User: The target is an FmdE family protein from Polaromonas: MRFKPFTSILALILGISTSVASTAQNLAVNSDRTHDEWIALGEAVHGGFGSHIALGIRIGQDALQRLDAKRREVNVKVTEGKNSPCACVADGIMIATSASPGQKSLVVAPKTEDATYMTMIEVTHKVNGATVSYQVPASSMEPLARMNPGTSPRQRLAMVFGMPAGQLFELTGAR

The starting nanobody, numbered sequentially along its chain, is: DVQLQASGGGSVQAGGSLRLSCVASQNLDEFLLMGWYRQVPGSQRERVALIHKESATYAGSVEGRFTISRDNAKNSIYLQMNNLKPEDSAVYYCRAVNKTIYWGQGTQVTVSS

This is the structural model for those sequences.
Amino acid sequence: MRFKPFTSILALILGISTSVASTAQNLAVNSDRTHDEWIALGEAVHGGFGSHIALGIRIGQDALQRLDAKRREVNVKVTEGKNSPCACVADGIMIATSASPGQKSLVVAPKTEDATYMTMIEVTHKVNGATVSYQVPASSMEPLARMNPGTSPRQRLAMVFGMPAGQLFELTGAR
Amino acid sequence: DVQLQASGGGSVQAGGSLRLSCVASQNLDEFLLMGWYRQVPGSQRERVALIHKESATYAGSVEGRFTISRDNAKNSIYLQMNNLKPEDSAVYYCRAVNKTIYWGQGTQVTVSS
Repeated sequence: MRFKPFTSILALILGISTSVASTAQNLAVNSDRTHDEWIALGEAVHGGFGSHIALGIRIGQDALQRLDAKRREVNVKVTEGKNSPCACVADGIMIATSASPGQKSLVVAPKTEDATYMTMIEVTHKVNGATVSYQVPASSMEPLARMNPGTSPRQRLAMVFGMPAGQLFELTGAR
Repeated sequence: DVQLQASGGGSVQAGGSLRLSCVASQNLDEFLLMGWYRQVPGSQRERVALIHKESATYAGSVEGRFTISRDNAKNSIYLQMNNLKPEDSAVYYCRAVNKTIYWGQGTQVTVSS
């Protein structure tokens, strides 16, 4: 039994191709800076470069893309959960967004008694008020915090930038 | 998933008007942001207008000439483009954002001198 394979298959492929051109695009890390430039900024601002700084950069870039905001166009609020070891993610967000305490556009809120997350982040567009919210679960951070002490800044950045977003943080709201 | 269908492009003389439409496959209240972007060959897409709820923002080059609006009943956003200039010639794209960024297919706008 012979099929007429080429005409039917080609038509289906063309139809699929046109649908893909209009479909969703997942957010990815985009950078106008090299890895070494990011590391240098982390060293200047935080006095070092660890996984929490890389994570903060990644959250900040995701927020700017979602909000279609440029640097200096957002307000950031960072809240630590009960068991958070530090608010270090805030410095990574500062580096990525240029939100800062001196501009009153970055606030580290008092630590809460909530043990269900390490860090909660809200990013708000200054002009239109659009807000995205993130959580960093405690389970996502434990492997990063236990990396070999000899792991270089470059290796830490590459690992965090290479991980799927869902393994690092959760988008908990968009309003 | 989400589909965005942009239309309403065409050719017009400088000083003329066009209205672009973008129809979404779902209710507009499910998006954080919607907007219009444009691109000329060889350049990056640039923001033209954004809408969040009732708040509209514009690129400086189009402010006062372009108006973004939404019609929830038709799942649509619009771009009314008045006093068009040759530099407004581009492919125009609509964009919608929730947990994902969605792009419509482009619609060509050509403004002749």

Model: Every structure and binding effect discussed here is a computational prediction, not a measurement.

User: Suppose Lys99Leu is introduced into the binder. What happens to binding?

Model: Predicted binding decreases. Lys99, in CDR3, lies against target Leu171 and hydrogen-bonds through its backbone to target Arg66. The leucine mutant cannot be placed reliably, so its contacts offer no explanation. The starting sequence remains the working design.

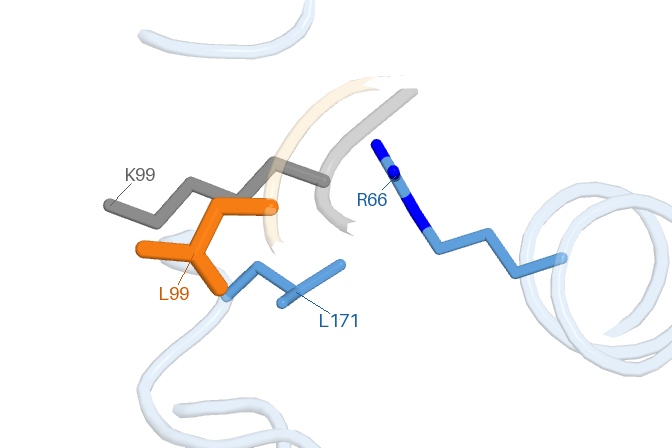
Lys99Leu near target Arg66 and Leu171, with the old side chain gray, the new one orange and target residues blue. The close-ups each come from a single predicted structure, whose polar contacts are dashed; the text counts only contacts that most of the models share.

User: Does Arg95Phe weaken binding?

Model: Yes, it is predicted to. Arg95 in CDR3 hydrogen-bonds to the backbone of Gln65, in a target helix. A phenylalanine side chain cannot make that bond, which may be why the mutant has no dependable pose. Arg95 stays.

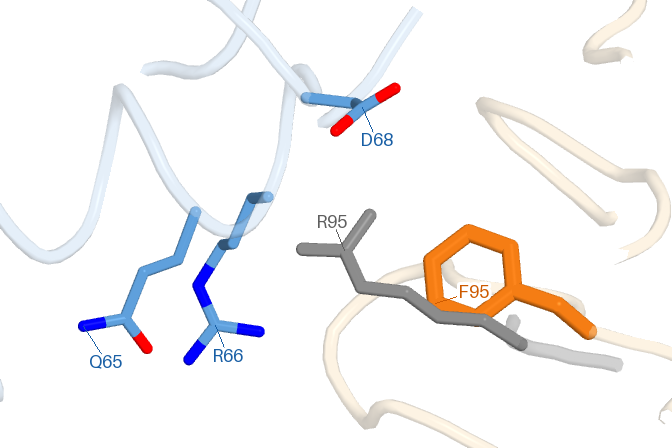
Arg95Phe beside target Gln65, Arg66 and Asp68.

User: Does Thr57Ile/Thr100Gly weaken or strengthen the binder's grip?

Model: It strengthens the modelled grip. In CDR2, Thr57 only grazes target Val127, whereas Ile57 rests against both Val127 and Asn128, plausibly a better hydrophobic fit. In CDR3, Thr100 lies against target Ala24 and Gln25, while Gly100 just brushes Arg66. The pose shifts, and neither change can be credited alone. Both enter the working design.

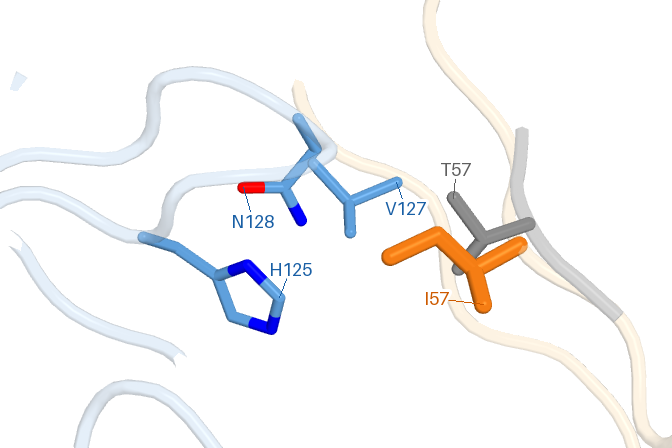
Thr57Ile with target His125, Val127 and Asn128.

User: Is the binder worse after Leu50Phe/Ser55Leu than the working design?

Model: Yes, it is expected to bind far worse. In CDR2, Leu50 touches target Asp68 and Ser55 touches target Asn128. Bulkier hydrophobic groups may fit poorly against these polar loop residues, but the mutant's placement is uncertain and either change could be responsible. Neither is kept.

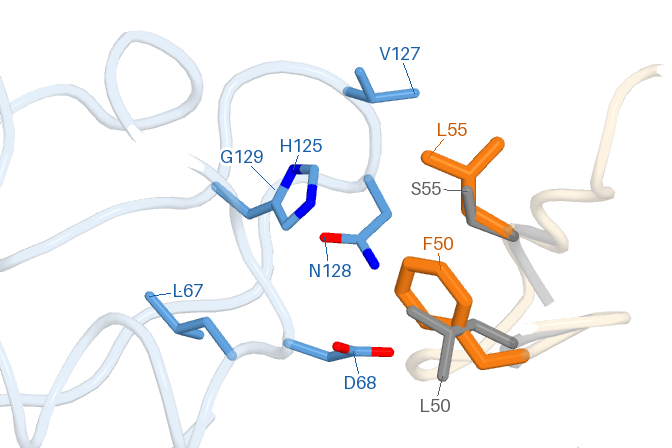
Leu50Phe/Ser55Leu near target Leu67, Asp68, Val127 and Asn128.

User: Does Gly100Tyr/Ile101Gln improve binding, or is it a liability?

Model: It's a large predicted liability. These CDR3 residues face the target helix, Gly100 skimming Arg66 and Ile101 leaning on Gln65. No convincing complex emerges for the mutant. Crowding by tyrosine or loss of isoleucine's nonpolar surface could contribute, and both changes are dropped.

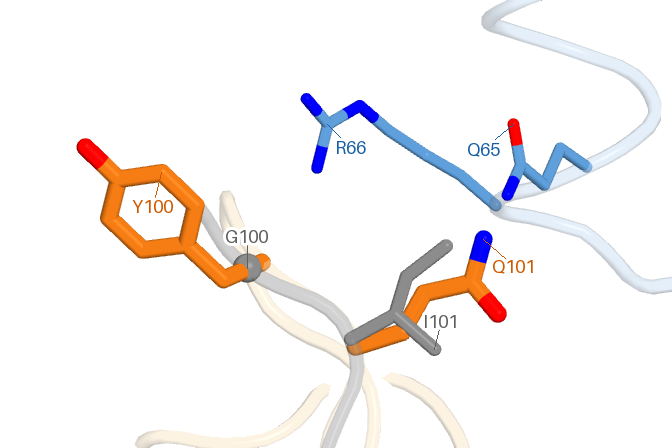
Gly100Tyr/Ile101Gln beside target Gln65 and Arg66.

User: Should Ser55Tyr go into the affinity-maturation round?

Model: No; it seems to undermine computed binding severely. Ser55 sits against target Asn128, and with tyrosine the binder finds no reliable position. There may be too little room beside that loop for an aromatic ring.

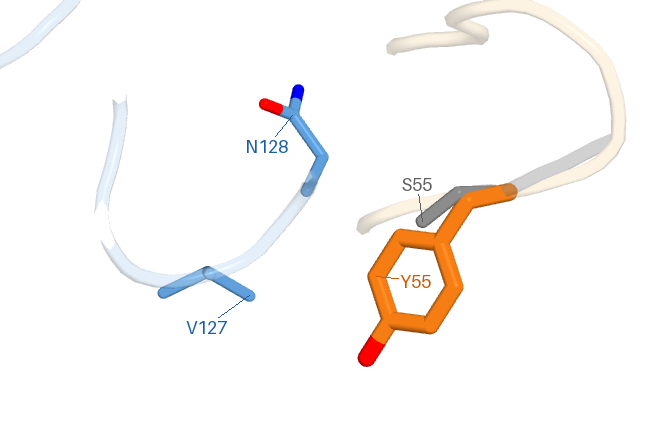
Ser55Tyr next to target Val127 and Asn128.

User: If Leu32Met/Ser55Ile is introduced, what happens to binding?

Model: Predicted binding increases. Leu32 in CDR1 contacts target Ala130, Ala174 and Arg175. Met32 keeps these and adds Leu67, Thr131 and Val132, suggesting that its flexible chain suits this largely nonpolar patch. Ile55 meets target Asn128, as serine does.

As the pose shifts, binder His52 gains contact with target Gly129, and binder Ile101 with target Leu27 and Arg66. His52 loses its hydrogen bond to the target's Arg175 backbone, and target Arg66 loses its packing with binder Val97 and its bond to the binder's Asn98 backbone. The gain belongs to the pair, and both changes are carried forward.

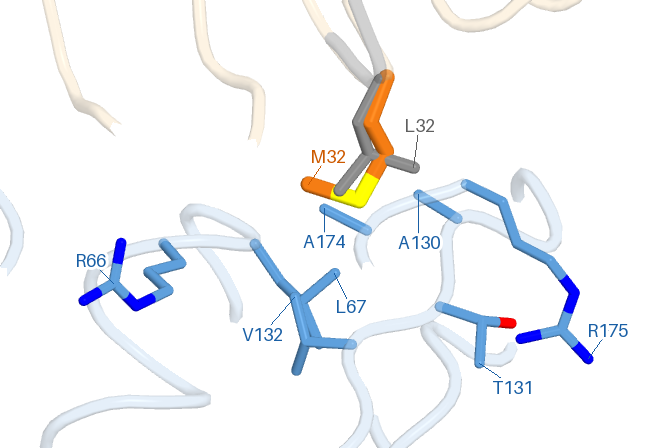
Leu32Met among target Leu67, Ala130, Thr131, Val132, Ala174 and Arg175.

User: Does Lys99Leu weaken binding in this working design?

Model: No, here it is predicted to strengthen it. Lys99 contacts target Leu171 and Thr172, with a backbone hydrogen bond to Arg66. In a shifted pose, Leu99 gives up that bond and lies against target Leu171 and Gly173, a reasonable home for a nonpolar side chain. The same change hurts the starting design, so its value apparently depends on the changes made since. Leu99 is kept.

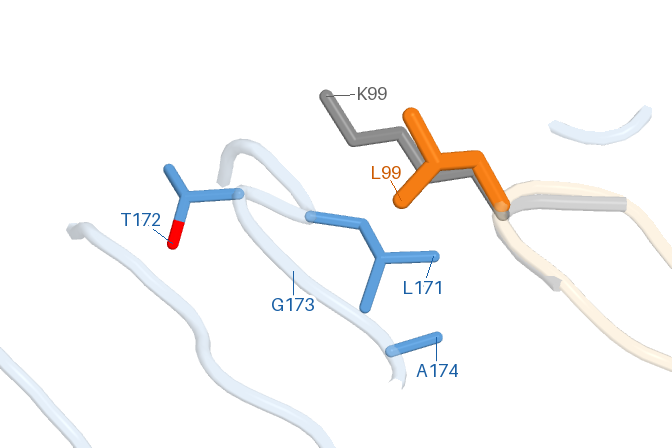
Lys99Leu along target Leu171, Thr172, Gly173 and Ala174.

User: Would Arg95Ser weaken or strengthen the grip on the target?

Model: It greatly weakens the modelled grip. Serine is polar but probably too short to reach the target's Gln65 backbone as arginine does, and the mutant has no trustworthy pose. The working design keeps Arg95.

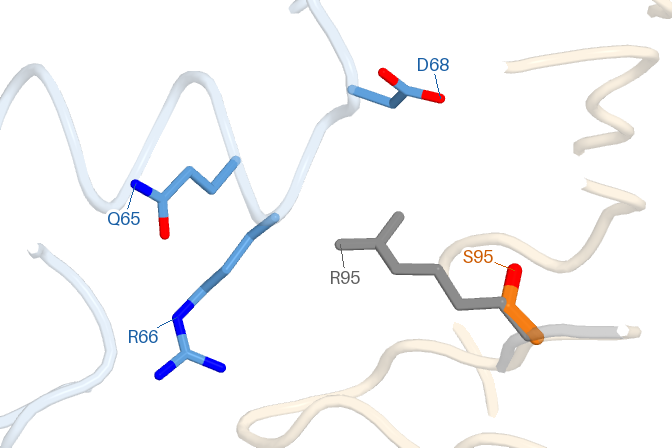
Arg95Ser near target Gln65, Arg66 and Asp68.

User: Does Arg95Pro make a worse binder than the working design?

Model: Yes, a far worse one in the predictions. Proline cannot donate the hydrogen bond to target Gln65, and its ring may also distort the base of CDR3. The binding arrangement becomes uncertain, and the change is discarded.

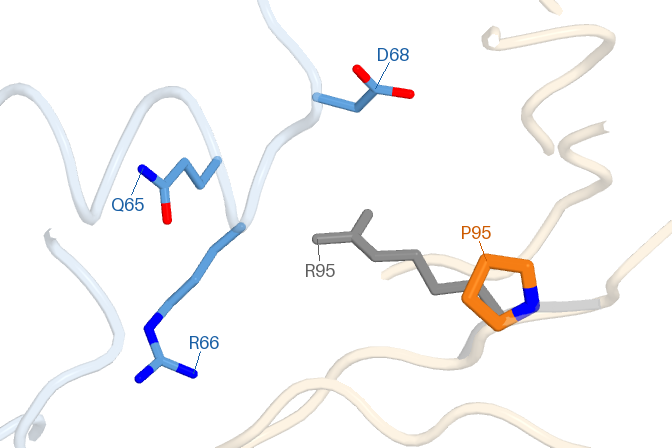
Arg95Pro with target Gln65, Arg66 and Asp68.

User: Is Ile57Phe an improvement or a liability?

Model: It's a major liability for computed binding. Ile57 contacts target Val127 and Asn128, while Phe57 retains only Val127 as the pose moves. Both are hydrophobic, so shape probably matters, with a branched chain fitting this loop better than a flat ring. Ile57 stays.

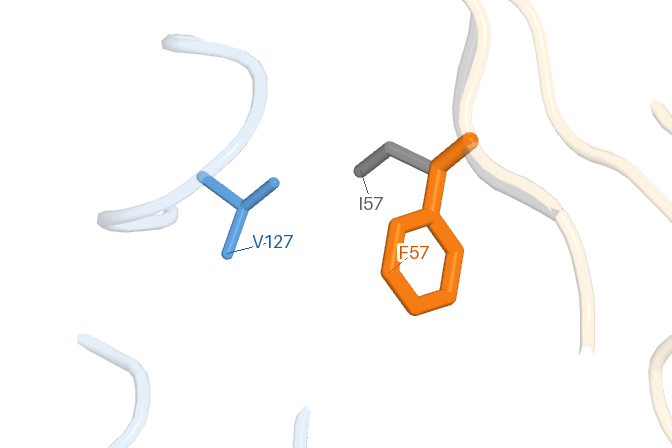
Ile57Phe beside target Val127.

User: Should Leu50Asn/Asn98Trp be included in affinity maturation?

Model: It's optional; predicted binding seems about the same. Asn50 replaces leucine's packing against target Asp68 with a hydrogen bond, and the pose shifts. In CDR3, Asn98 only grazes target Arg66, Leu171 and Ala174, and Trp98 merely brushes the latter two. The changes could each be neutral or could cancel out. The working design takes neither.

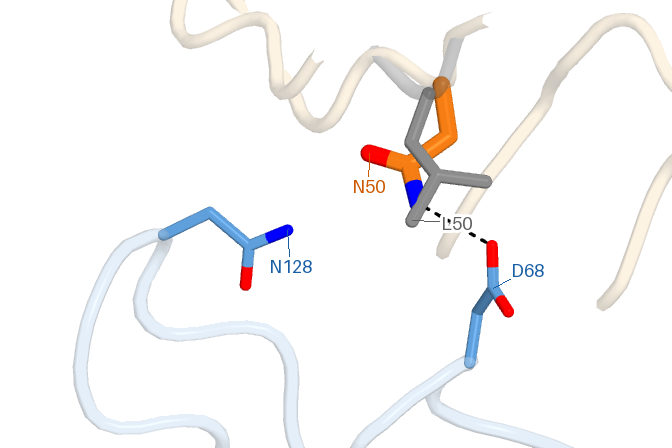
Leu50Asn with target Asp68 and Asn128.

User: What happens to binding if His52Leu is introduced?

Model: Modelled binding decreases sharply. His52 in CDR2 rests against target Asn128 and Ala130, and the leucine mutant cannot be positioned with confidence. This site may need a side chain with polar groups, so the change is left out.

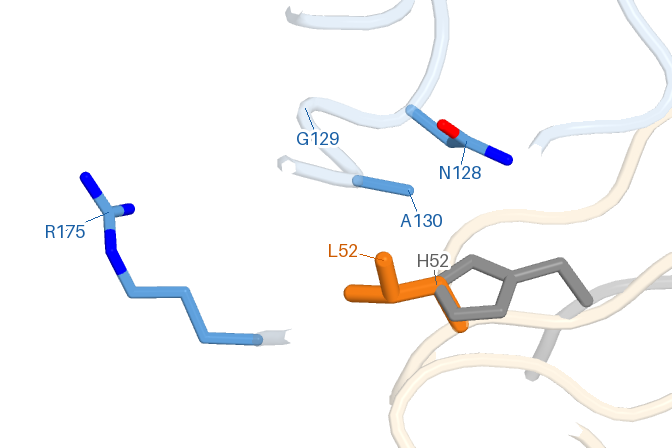
His52Leu near target Asn128, Gly129, Ala130 and Arg175.

User: Does Met32Phe/Leu99Tyr weaken binding?

Model: Yes, according to the prediction. Phe32 keeps methionine's target contacts except Thr131. Tyr99 keeps leucine's contacts with target Leu171 and Gly173 and adds Thr172 and Ala174. It also hydrogen-bonds to the target backbone at Thr172 and Gly173, and through its own backbone to Arg66. These richer contacts don't explain the decline, and neither change is adopted.

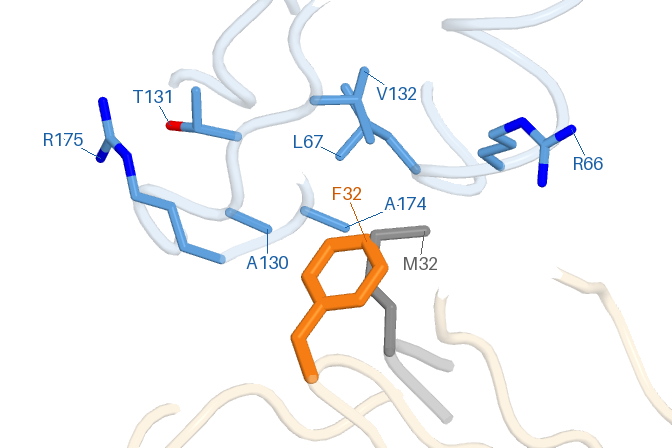
Met32Phe among target Leu67, Ala130, Thr131, Val132, Ala174 and Arg175.

User: Does His52Gln/Ile101Asp loosen or tighten the grip?

Model: It loosens the predicted grip considerably. His52 meets target Asn128 and Ala130, and Ile101 now lies against target Arg66. Aspartate could in principle pair with that arginine, but no reliable pose supports this. Lost packing at either position may be the cause, and both changes are rejected.

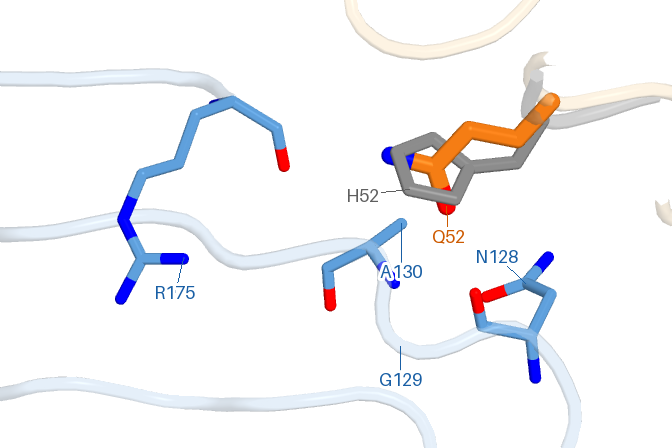
His52Gln beside target Asn128, Gly129, Ala130 and Arg175.

User: Is the binder worse with Leu50Asn alone than the working design is?

Model: No, it is expected to bind better. Where leucine simply touches target Asp68, asparagine hydrogen-bonds to it, and an amide is probably the better neighbor for an acidic residue. The pose adjusts, with binder Val97 regaining target Arg66 and binder Met32 losing target Thr131. Since Leu50Asn/Asn98Trp is neutral on the same background, Trp98 seems to offset the benefit. Asn50 joins the working design.

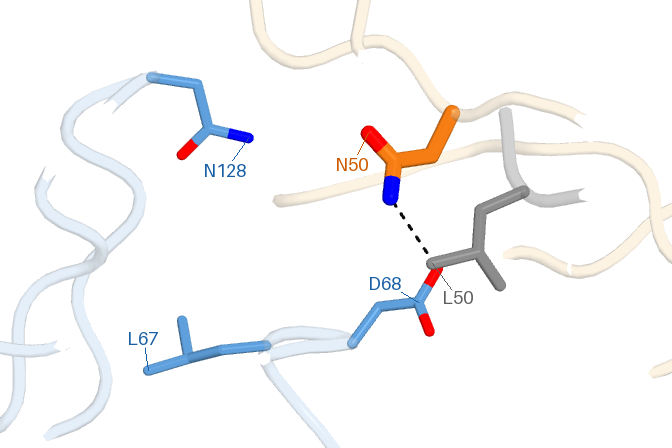
Leu50Asn near target Leu67, Asp68 and Asn128.

User: Does His52Arg/Tyr102Trp improve binding, or is it a liability?

Model: It improves computed binding. Arg52 keeps histidine's contacts with target Asn128 and Ala130, adds Gly129, and hydrogen-bonds to the backbones of Asn128 and Arg175. In CDR3, Tyr102 skims target Ala21, while Trp102 has no consistent target contact. The pose shifts, and binder Ile57 loses target Asn128. Arginine's long reach and hydrogen-bond donors offer a plausible explanation, but no mutant separates the two changes. Both are kept.

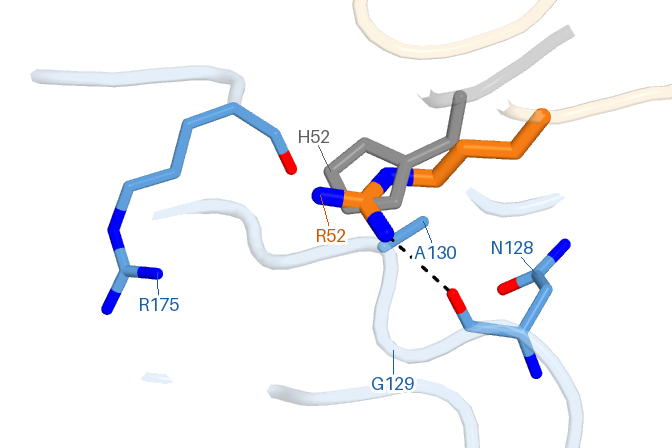
His52Arg with target Asn128, Gly129, Ala130 and Arg175.

User: Which design is best overall?

Model: The one carrying Leu32Met/Leu50Asn/His52Arg/Ser55Ile/Thr57Ile/Lys99Leu/Thr100Gly/Tyr102Trp. It is predicted to bind far better than the start, with a confidently modelled interface.

Its sequence is: DVQLQASGGGSVQAGGSLRLSCVASQNLDEFMLMGWYRQVPGSQRERVANIRKEIAIYAGSVEGRFTISRDNAKNSIYLQMNNLKPEDSAVYYCRAVNLGIWWGQGTQVTVSS

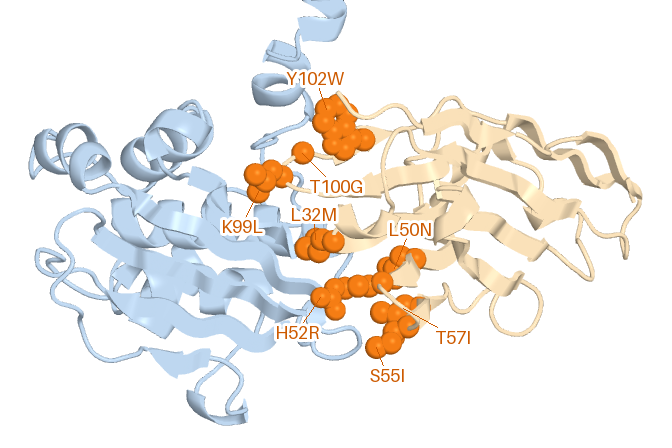
The whole final complex, with the target pale blue, the binder pale orange and side chains that differ from the start as orange spheres.

User: What does this target want from a binder?

Model: The predictions favor well-placed hydrogen-bond donors alongside aliphatic packing. Target Asp68 takes hydrogen bonds from binder Asn50 and framework Tyr37, plus a salt bridge from framework Arg47. Long donors reach the target's backbone, with binder Arg95 at Gln65 and binder Arg52 at Asn128 and Arg175.

For packing, the favored binder has flexible Met32 across the target patch around Leu67, Ala130, Val132 and Ala174, with Leu33 also on Leu67. Its Ile55 and Ile57 meet target Asn128 and Val127 respectively, Val97 and Ile101 meet target Arg66, and Leu99 meets target Leu171 and Gly173. Several of these arrive in paired changes, so their individual worth is uncertain, and Leu99 helps only after other changes.

The predictions disfavor phenylalanine, serine or proline at binder position 95, leucine at 52, tyrosine at 55 and phenylalanine at 57. More broadly, no mutant that puts a new aromatic ring at a position touching the target improves predicted binding, even when it adds contacts.